Designing a nanobody against a gammaproteobacterial formate dehydrogenase

A phenylalanine at the end of a helix, next to a loop tryptophan, is the most distinctive residue of this mostly helical site. The target was formate dehydrogenase from Gammaproteobacteria, possibly just one domain of it, and the binder was a 117-residue nanobody. Every structure and binding effect described here was computed rather than measured.

Target sequence: MSSELDHLIKMINQIASNIAIGENDTVASEKVADHIRRFWAKSMKQQIISYVEQGGDQLQPAAIAAVRLLN

Starting nanobody: QLQLVESGGGLVQAGGSLRLSCTASGSGYDMGWFRQGPGKEREFVAYITWDGRYTYYADSVKGRFTISRDNAKNTLYLQMNSLKSEDTAVYYCAAAPPTAPMIFFVWGKGTRVTVSS

Predicted structure:
């Protein structure tokens, strides 16, 4: 696992922890997905999508769900 | 309250170079550059972590633009080389806390870059 990917995993988990507080799972995943669409580069999105396709083991549930909405 | 001030924008011919600066009134933040071209939504350009260890670029600028920072001066830079007309935009500097990365809470007012053919 590359150091860039490790850092992207840390970032999306921190994003989810900060913007999804107090929300139900559907709203949480939508907020995280919207954030990534607005602020992440295409190559960053591609790396995290590939990671989820391989299982996404270190991602919080809200982050996994959000990544699945990016397609 | 954190303030960000961009400078270095101007008129440049295609193929030319410009260096943008963003001076921050505080330290310890991840920083990014965004841009908004005519009739377009604001788009991501580049991002650098507070310690400089990680950088990320939009595909459209990779190999041409370099983000860097001088933490002693609280200053963020964007070196723009091989400029194209599609790089014409207002460029914004933005800050995010390292514990909430990419969650930008302060934006500069922008500096205009115009690339003429």
């Amino acid at each position: 696992m590359s150091s860039e990917l490790d850092h992207l995993i840390k970032m999306i988990n921190q994003i989810a922890s900060n913007i999804a507080i107090g929300e139900n799972d559907t709203v949480a995943s939508e907020k995280v997905a919207d954030h990534i669409r607005r602020f992440w580069a295409k190559s960053m999105k591609q790396q995290i999508i590939s990671y989820v396709e391989q299982g996404g083991d270190q991602l919080q549930p809200a982050a996994i769900a959000a990544v699945r909405l990016l397609n | 309250q954190l303030q960000l001030v961009e400078s270095g924008g101007g008129l440049v011919q295609a193929g030319g170079s410009l260096r943008l600066s963003c001076t921050a009134s505080g330290s310890g933040y991840d920083m990014g550059w965004f841009r908004q071209g005519p009739g377009k939504e604001r788009e991501f350009v580049a991002y650098i972590t507070w310690d400089g260890r990680y950088t990320y670029y939009a595909d459209s600028v990779k190999g041409r633009f370099t983000i860097s920072r001088d933490n002693a001066k609280n200053t963020l830079y964007l070196q723009m080389n091989s400029l194209k007309s599609e790089d014409t935009a207002v460029y914004y500097c933005a800050a995010a806390p390292p514990t909430a990365p990419m969650i930008f809470f302060v934006w500069g007012k922008g500096t205009r870059v115009t690339v003429s053919s």

Numbering runs sequentially along each chain and follows no antibody scheme. In the starting model, the target's Phe39 lay against binder residues Phe34, Met102, Phe104 and Trp107. The binder's CDR3 loop, from Thr99 to Ile103, covered target residues Met11, Gln14, Ile15, Asn18 and Ile19 and reached across to His35 and Trp40. Nearby, binder Tyr54 and Tyr56 met the target's His7. All edits were to the nanobody, and each mutant was built on the best design so far, called the baseline.

The Tyr54Gly + Thr55Gln mutant was predicted to bind far less avidly than the baseline. Binder Tyr54 had rested against target His7, and glycine left nothing in its place, while position 55 had no steady contact before or after. A new contact between binder Met102 and target Met11 did not compensate. Losing the ring, or loosening the loop with glycine, may have been the cost, though Gln55 could have contributed.

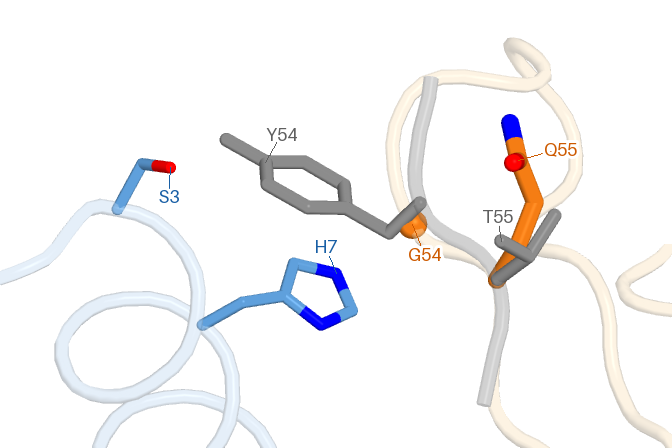
Tyr54Gly + Thr55Gln, with old side chains in gray, new ones in orange, and target Ser3 and His7 in blue. Here and below, any dashes link polar atoms that lie close in one sampled model; the text follows the consensus of the predictions, so the two can differ.

Following Thr49Pro + Ile103Val, the nanobody was expected to bind much less tightly. Binder Thr49 had only grazed target His7, whereas Ile103 had nestled against the target's Ile15, Ile19 and His35. The mutant could not be placed reliably on the target, so there were no new contacts to read. Valine has less nonpolar reach, and proline may have distorted the strand leading into CDR2.

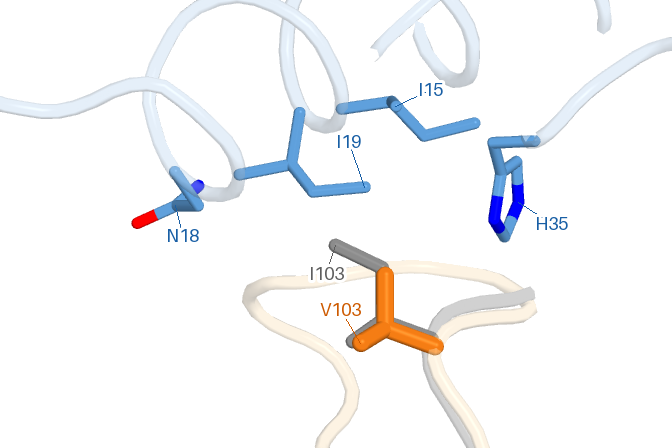
Ile103Val beside target Ile15, Asn18, Ile19 and His35.

According to the structural model, Thr49Ser + Ile103Lys greatly decreased binding, and no trustworthy complex emerged. Serine is a mild change at a marginal contact. Lysine seemed the likelier culprit, because it brought a charge to the greasy patch formed by target Ile15 and Ile19, but the edits were not tested separately.

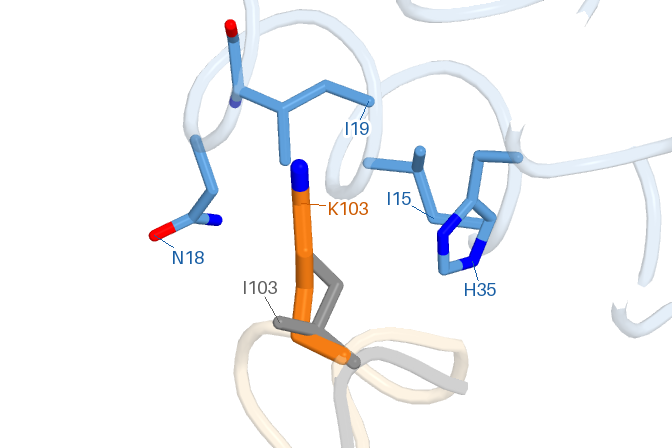
Ile103Lys, laid onto the earlier design's pose, with target Ile15, Asn18, Ile19 and His35.

Next came the binder carrying Tyr56Phe + Pro101Gln, which fell far short of the baseline in predicted binding. Binder Tyr56 had hydrogen-bonded to target His7 and lain against Leu8, Met11 and Met44, while binder Pro101 touched target Met11 and Gln14. The mutant's position was uncertain. Phenylalanine lacks the hydroxyl and glutamine lacks proline's backbone restraint, and either loss could have mattered.

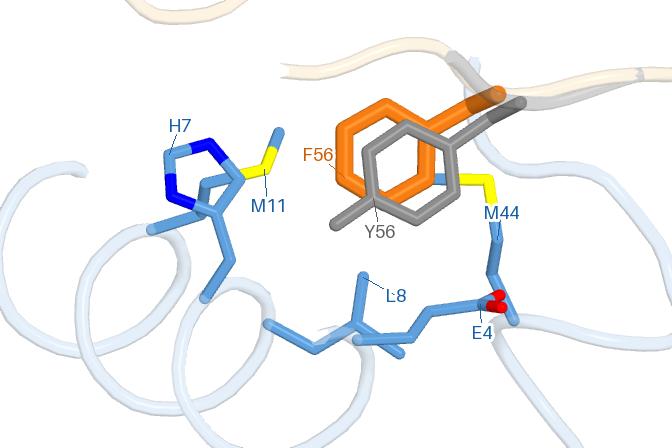
Tyr56Phe among target Glu4, His7, Leu8, Met11 and Met44.

The Thr99Asn + Pro101Lys mutant was computed to bind much less avidly than the baseline. Binder Thr99 had made a backbone hydrogen bond to target Asn18, which another side chain could in principle preserve. Lysine, however, put a flexible, charged group where a compact proline had met target Met11. That suggested position 101 as the problem, although there was no dependable structure to check.

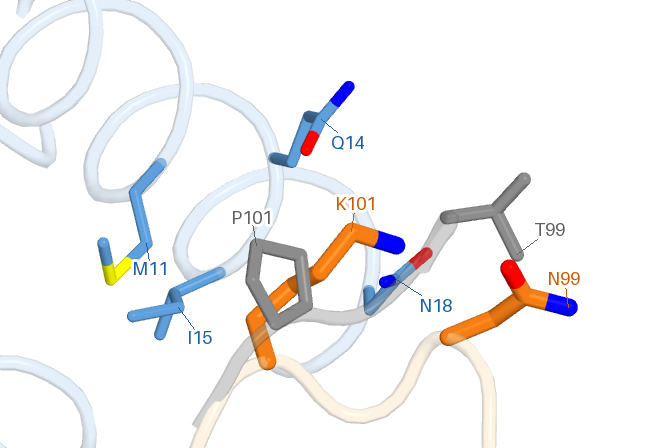
Thr99Asn + Pro101Lys with target Met11, Gln14, Ile15 and Asn18.

Following Thr49Glu + Thr99His, the nanobody was predicted to bind less tightly. Binder His99 kept the backbone bond to target Asn18, and binder Met102 picked up target Met11. The new Glu49 hydrogen-bonded to target His7, but binder Tyr56 lost both its bond and its packing there. Glutamate may have competed with a better partner for that histidine, a reminder that a new hydrogen bond need not be a net gain.

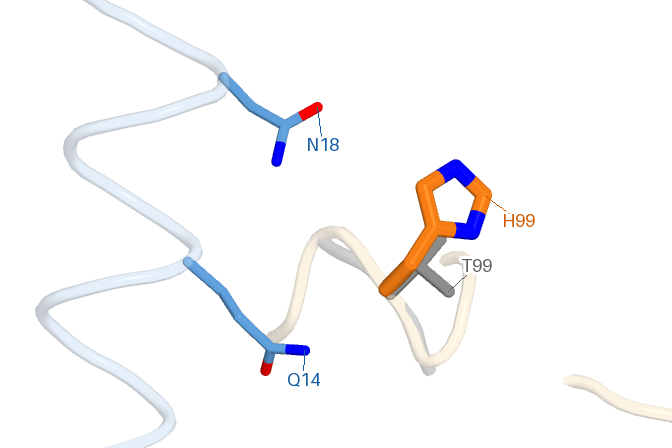
Thr99His next to target Gln14 and Asn18.

In the model, Thr99Leu + Phe104Val sharply decreased binding. The old residues had supplied the backbone bond to target Asn18 and an aromatic contact with target Phe39, and the mutant found no convincing placement. A small, branched valine would plausibly cover Phe39 less well than a ring, though leucine's share remained unknown.

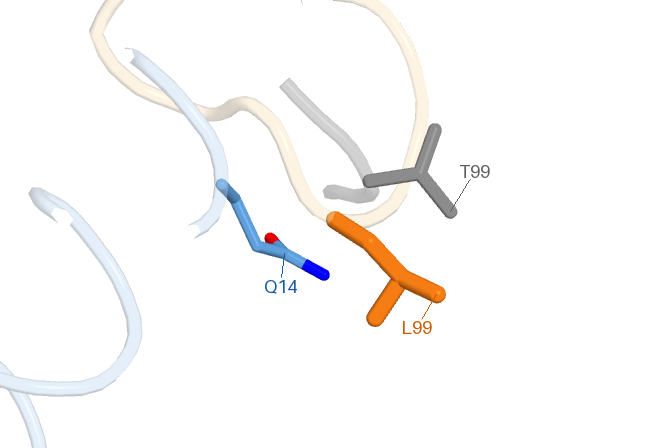
Thr99Leu near target Gln14.

The binder carrying Tyr54Phe + Phe104Gly heavily underperformed the baseline in predicted binding. Its Phe54 kept contact with target His7 and added Ser3 and Glu4, and its Met102 reached target Met11. Meanwhile Gly104 offered target Phe39 nothing, and binder Ala100 slipped off target Asn18. The losses along CDR3 apparently outweighed the added contacts.

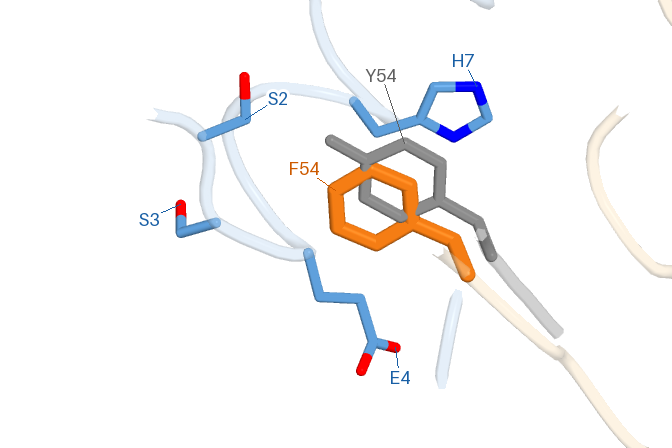
Tyr54Phe with target Ser2, Ser3, Glu4 and His7.

The Thr49His + Ile103Phe mutant was expected to bind far less avidly than the baseline. Both edits added bulk, one beside target His7 and the other against target Ile15, Ile19 and His35. Crowding was a reasonable guess, but the modelled complex was too uncertain to confirm it. Smaller, charged and larger replacements for binder Ile103 had now all fared badly, always alongside an edit at position 49.

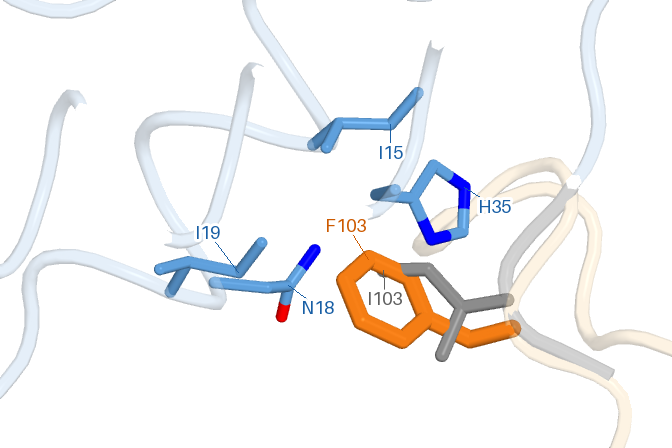
Ile103Phe beside target Ile15, Asn18, Ile19 and His35.

After Ala100Val + Met102Val, predicted binding was much weaker. Binder Ala100 had touched target Asn18, while binder Met102 had stretched to target Phe39 and Trp40 and made a backbone hydrogen bond to His35. No reliable arrangement survived. Valine was perhaps too short to reach the aromatic pair, and branching close to the backbone could have strained the loop at either position.

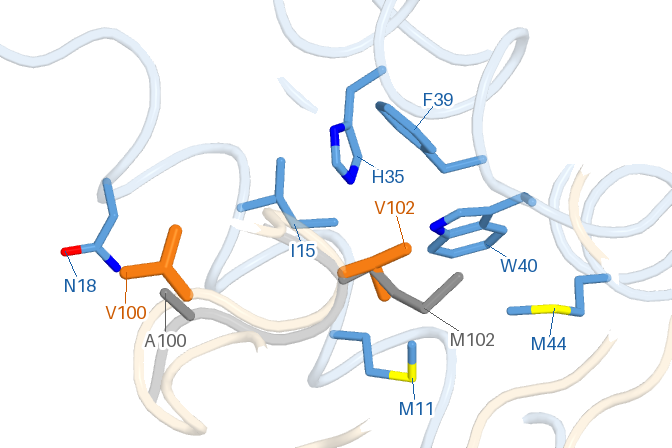
Ala100Val + Met102Val with target residues including Asn18, His35, Phe39 and Trp40.

According to the model, Thr99Asn + Met102Gly greatly reduced binding and left the nanobody without a well-defined position. Glycine removed the side chain that had met target Phe39 and Trp40, probably leaving a gap and a floppier loop. Whether Asn99 preserved the bond to target Asn18 could not be judged.

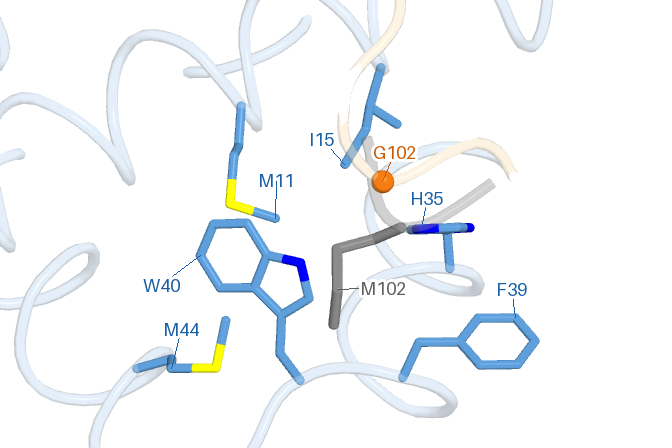
Met102Gly among target Met11, Ile15, His35, Phe39, Trp40 and Met44.

The version carrying Tyr56Leu + Phe104Leu trailed the baseline by a wide margin in computed binding. It gave up the binder's ring against target His7, Leu8, Met11 and Met44, along with a ring against target Phe39, and yielded no credible complex. Leucine is hydrophobic too, so shape or the tyrosine's hydrogen bond presumably mattered beyond greasiness alone.

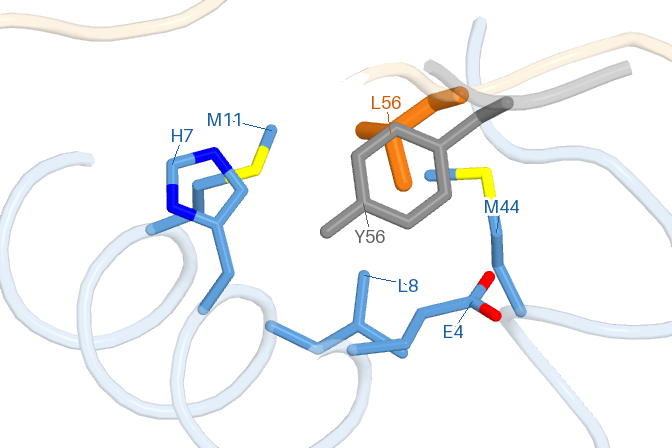
Tyr56Leu among target Glu4, His7, Leu8, Met11 and Met44.

The Tyr54Thr + Ala100Arg mutant was predicted to bind far less avidly, leaving the starting design as the baseline. Threonine shortened the side chain that had reached target His7, and arginine put a long, charged group where alanine had sat against target Asn18. With no reliable placement, the contacts could not say which hurt.

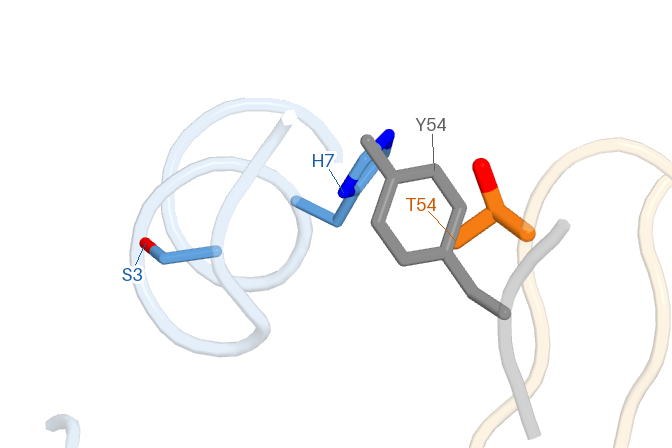
Tyr54Thr near target Ser3 and His7.

Following Ala100His + Met102Trp, the nanobody was predicted to bind more tightly, and both edits were carried into a new baseline. Binder Trp102 kept the contacts with target Phe39 and Trp40 and the backbone bond to His35, while also reaching target Met11, Ile15 and Met44. Binder His100 touched target Asn18 as alanine had, and binder Ile103 lost target Ile19 and His35. The broad indole probably filled the nonpolar space between the helices more fully, though this pair did not isolate its effect.

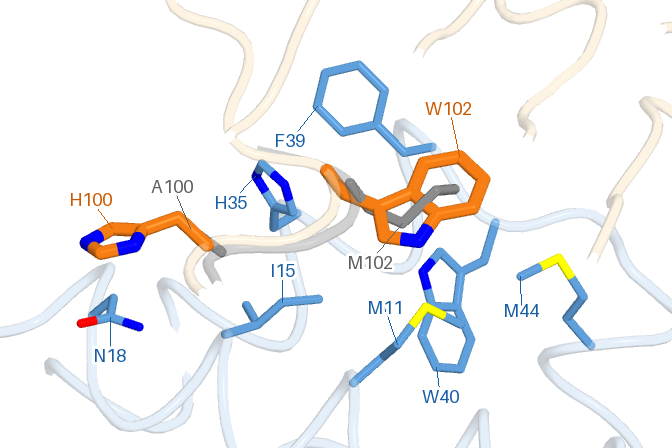
Ala100His + Met102Trp with target Met11, Ile15, Asn18, His35, Phe39, Trp40 and Met44.

In the structural model, Tyr56His + Trp102Phe decreased binding relative to that new baseline. Binder His56 retained tyrosine's contacts, including the bond to target His7. The smaller Phe102 no longer reached target Ile15, and binder Phe104 came away from target Phe39. New contacts from binder Thr49, Tyr54 and Asp59 to target His7, Lys10 and Ser43, respectively, did not make up the difference. Smaller rings may have touched much the same residues while filling the space less well.

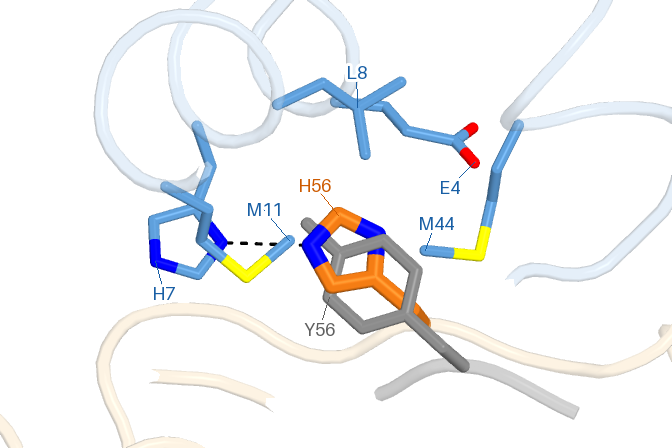
Tyr56His among target Glu4, His7, Leu8, Met11 and Met44.

The binder carrying Pro101Gln + Trp102Met fell far below the baseline in predicted binding and could not be positioned with confidence. It surrendered both the proline against target Met11 and Gln14 and the indole's broad coverage. Methionine had supported a defined complex in the starting design, so losing proline probably contributed, consistent with the earlier mutants at position 101.

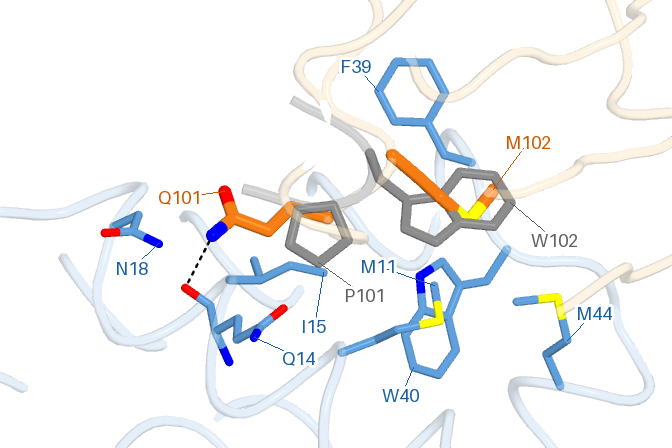
Pro101Gln + Trp102Met with target residues including Met11, Gln14, Phe39 and Trp40.

The Thr99Asn + Phe104Leu mutant was expected to bind much less avidly than the baseline. No dependable structure showed what became of the contacts with target Asn18 and Phe39. Every mutant replacing binder Phe104 had done very poorly, now even with Trp102 present, which pointed toward a need for that ring.

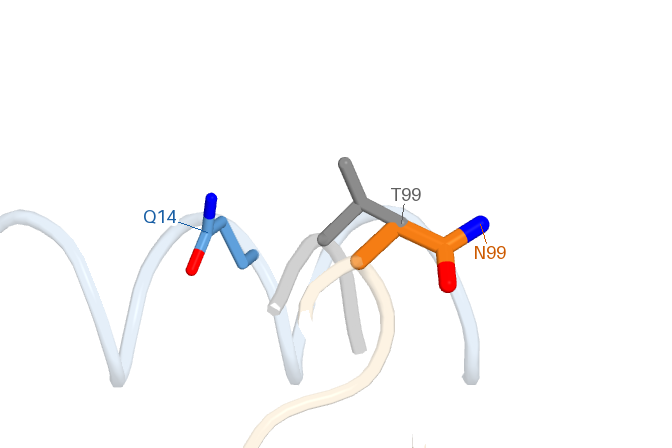
Thr99Asn near target Gln14.

Following Thr99Asn + His100Ala, the nanobody was predicted to bind more tightly, and this mutant became the baseline. Binder Asn99 kept the backbone bond to target Asn18, and the restored Ala100 still lay against that residue. Binder Ile103 gained contacts with target Asn18 and Ile19, so the loop may have settled more snugly, though neither edit could be credited alone. Asn99 was evidently acceptable here, which cast more suspicion on its partner edits in earlier mutants.

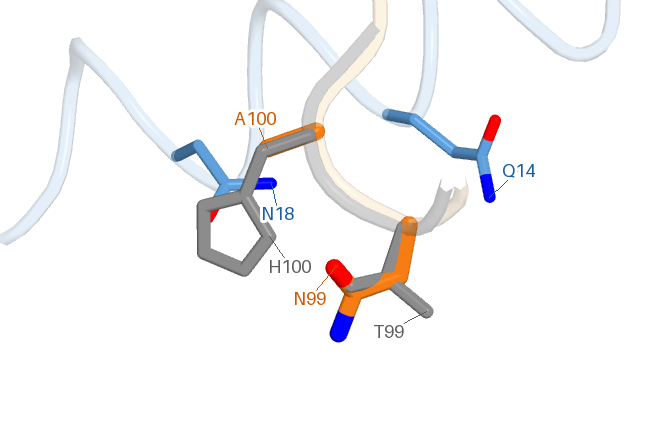
Thr99Asn + His100Ala next to target Gln14 and Asn18.

That last mutant was the best overall, with a confidently modelled interface and far better predicted binding than the start. Because position 100 had returned to alanine, its net change was just Thr99Asn + Met102Trp.

Final nanobody: QLQLVESGGGLVQAGGSLRLSCTASGSGYDMGWFRQGPGKEREFVAYITWDGRYTYYADSVKGRFTISRDNAKNTLYLQMNSLKSEDTAVYYCAAAPPNAPWIFFVWGKGTRVTVSS

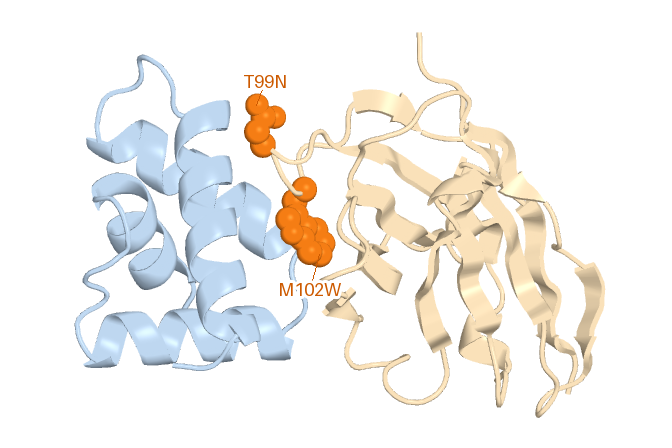
The whole final complex, with the target in pale blue, the binder in pale orange and the side chains that differ from the start as orange spheres.

Since all edits came in pairs, preferences at single positions remain inferences. The predictions favored a large aromatic at binder position 102, with tryptophan spanning target Met11, Ile15, Phe39, Trp40 and Met44 while keeping the backbone bond to His35. Around it on the binder, they favored rigid Pro101 against target Met11 and Gln14, nonpolar Ile103 by target Ile19, and the Phe104 ring joining Phe34 on target Phe39. Target Asn18 was best served by a backbone bond from binder Asn99 with a small Ala100 alongside.

Outside CDR3, the favored design kept binder Tyr54 and Tyr56 on target His7, with Tyr56 providing both broad packing and a hydrogen bond. Binder Asp59 and Lys62, never edited, added hydrogen bonds at target Ser43. The predictions disfavored mutants that shrank position 102, replaced Pro101 or Ile103, stripped the rings from positions 54, 56 or 104, or let position 49 compete with Tyr56 for the target's histidine.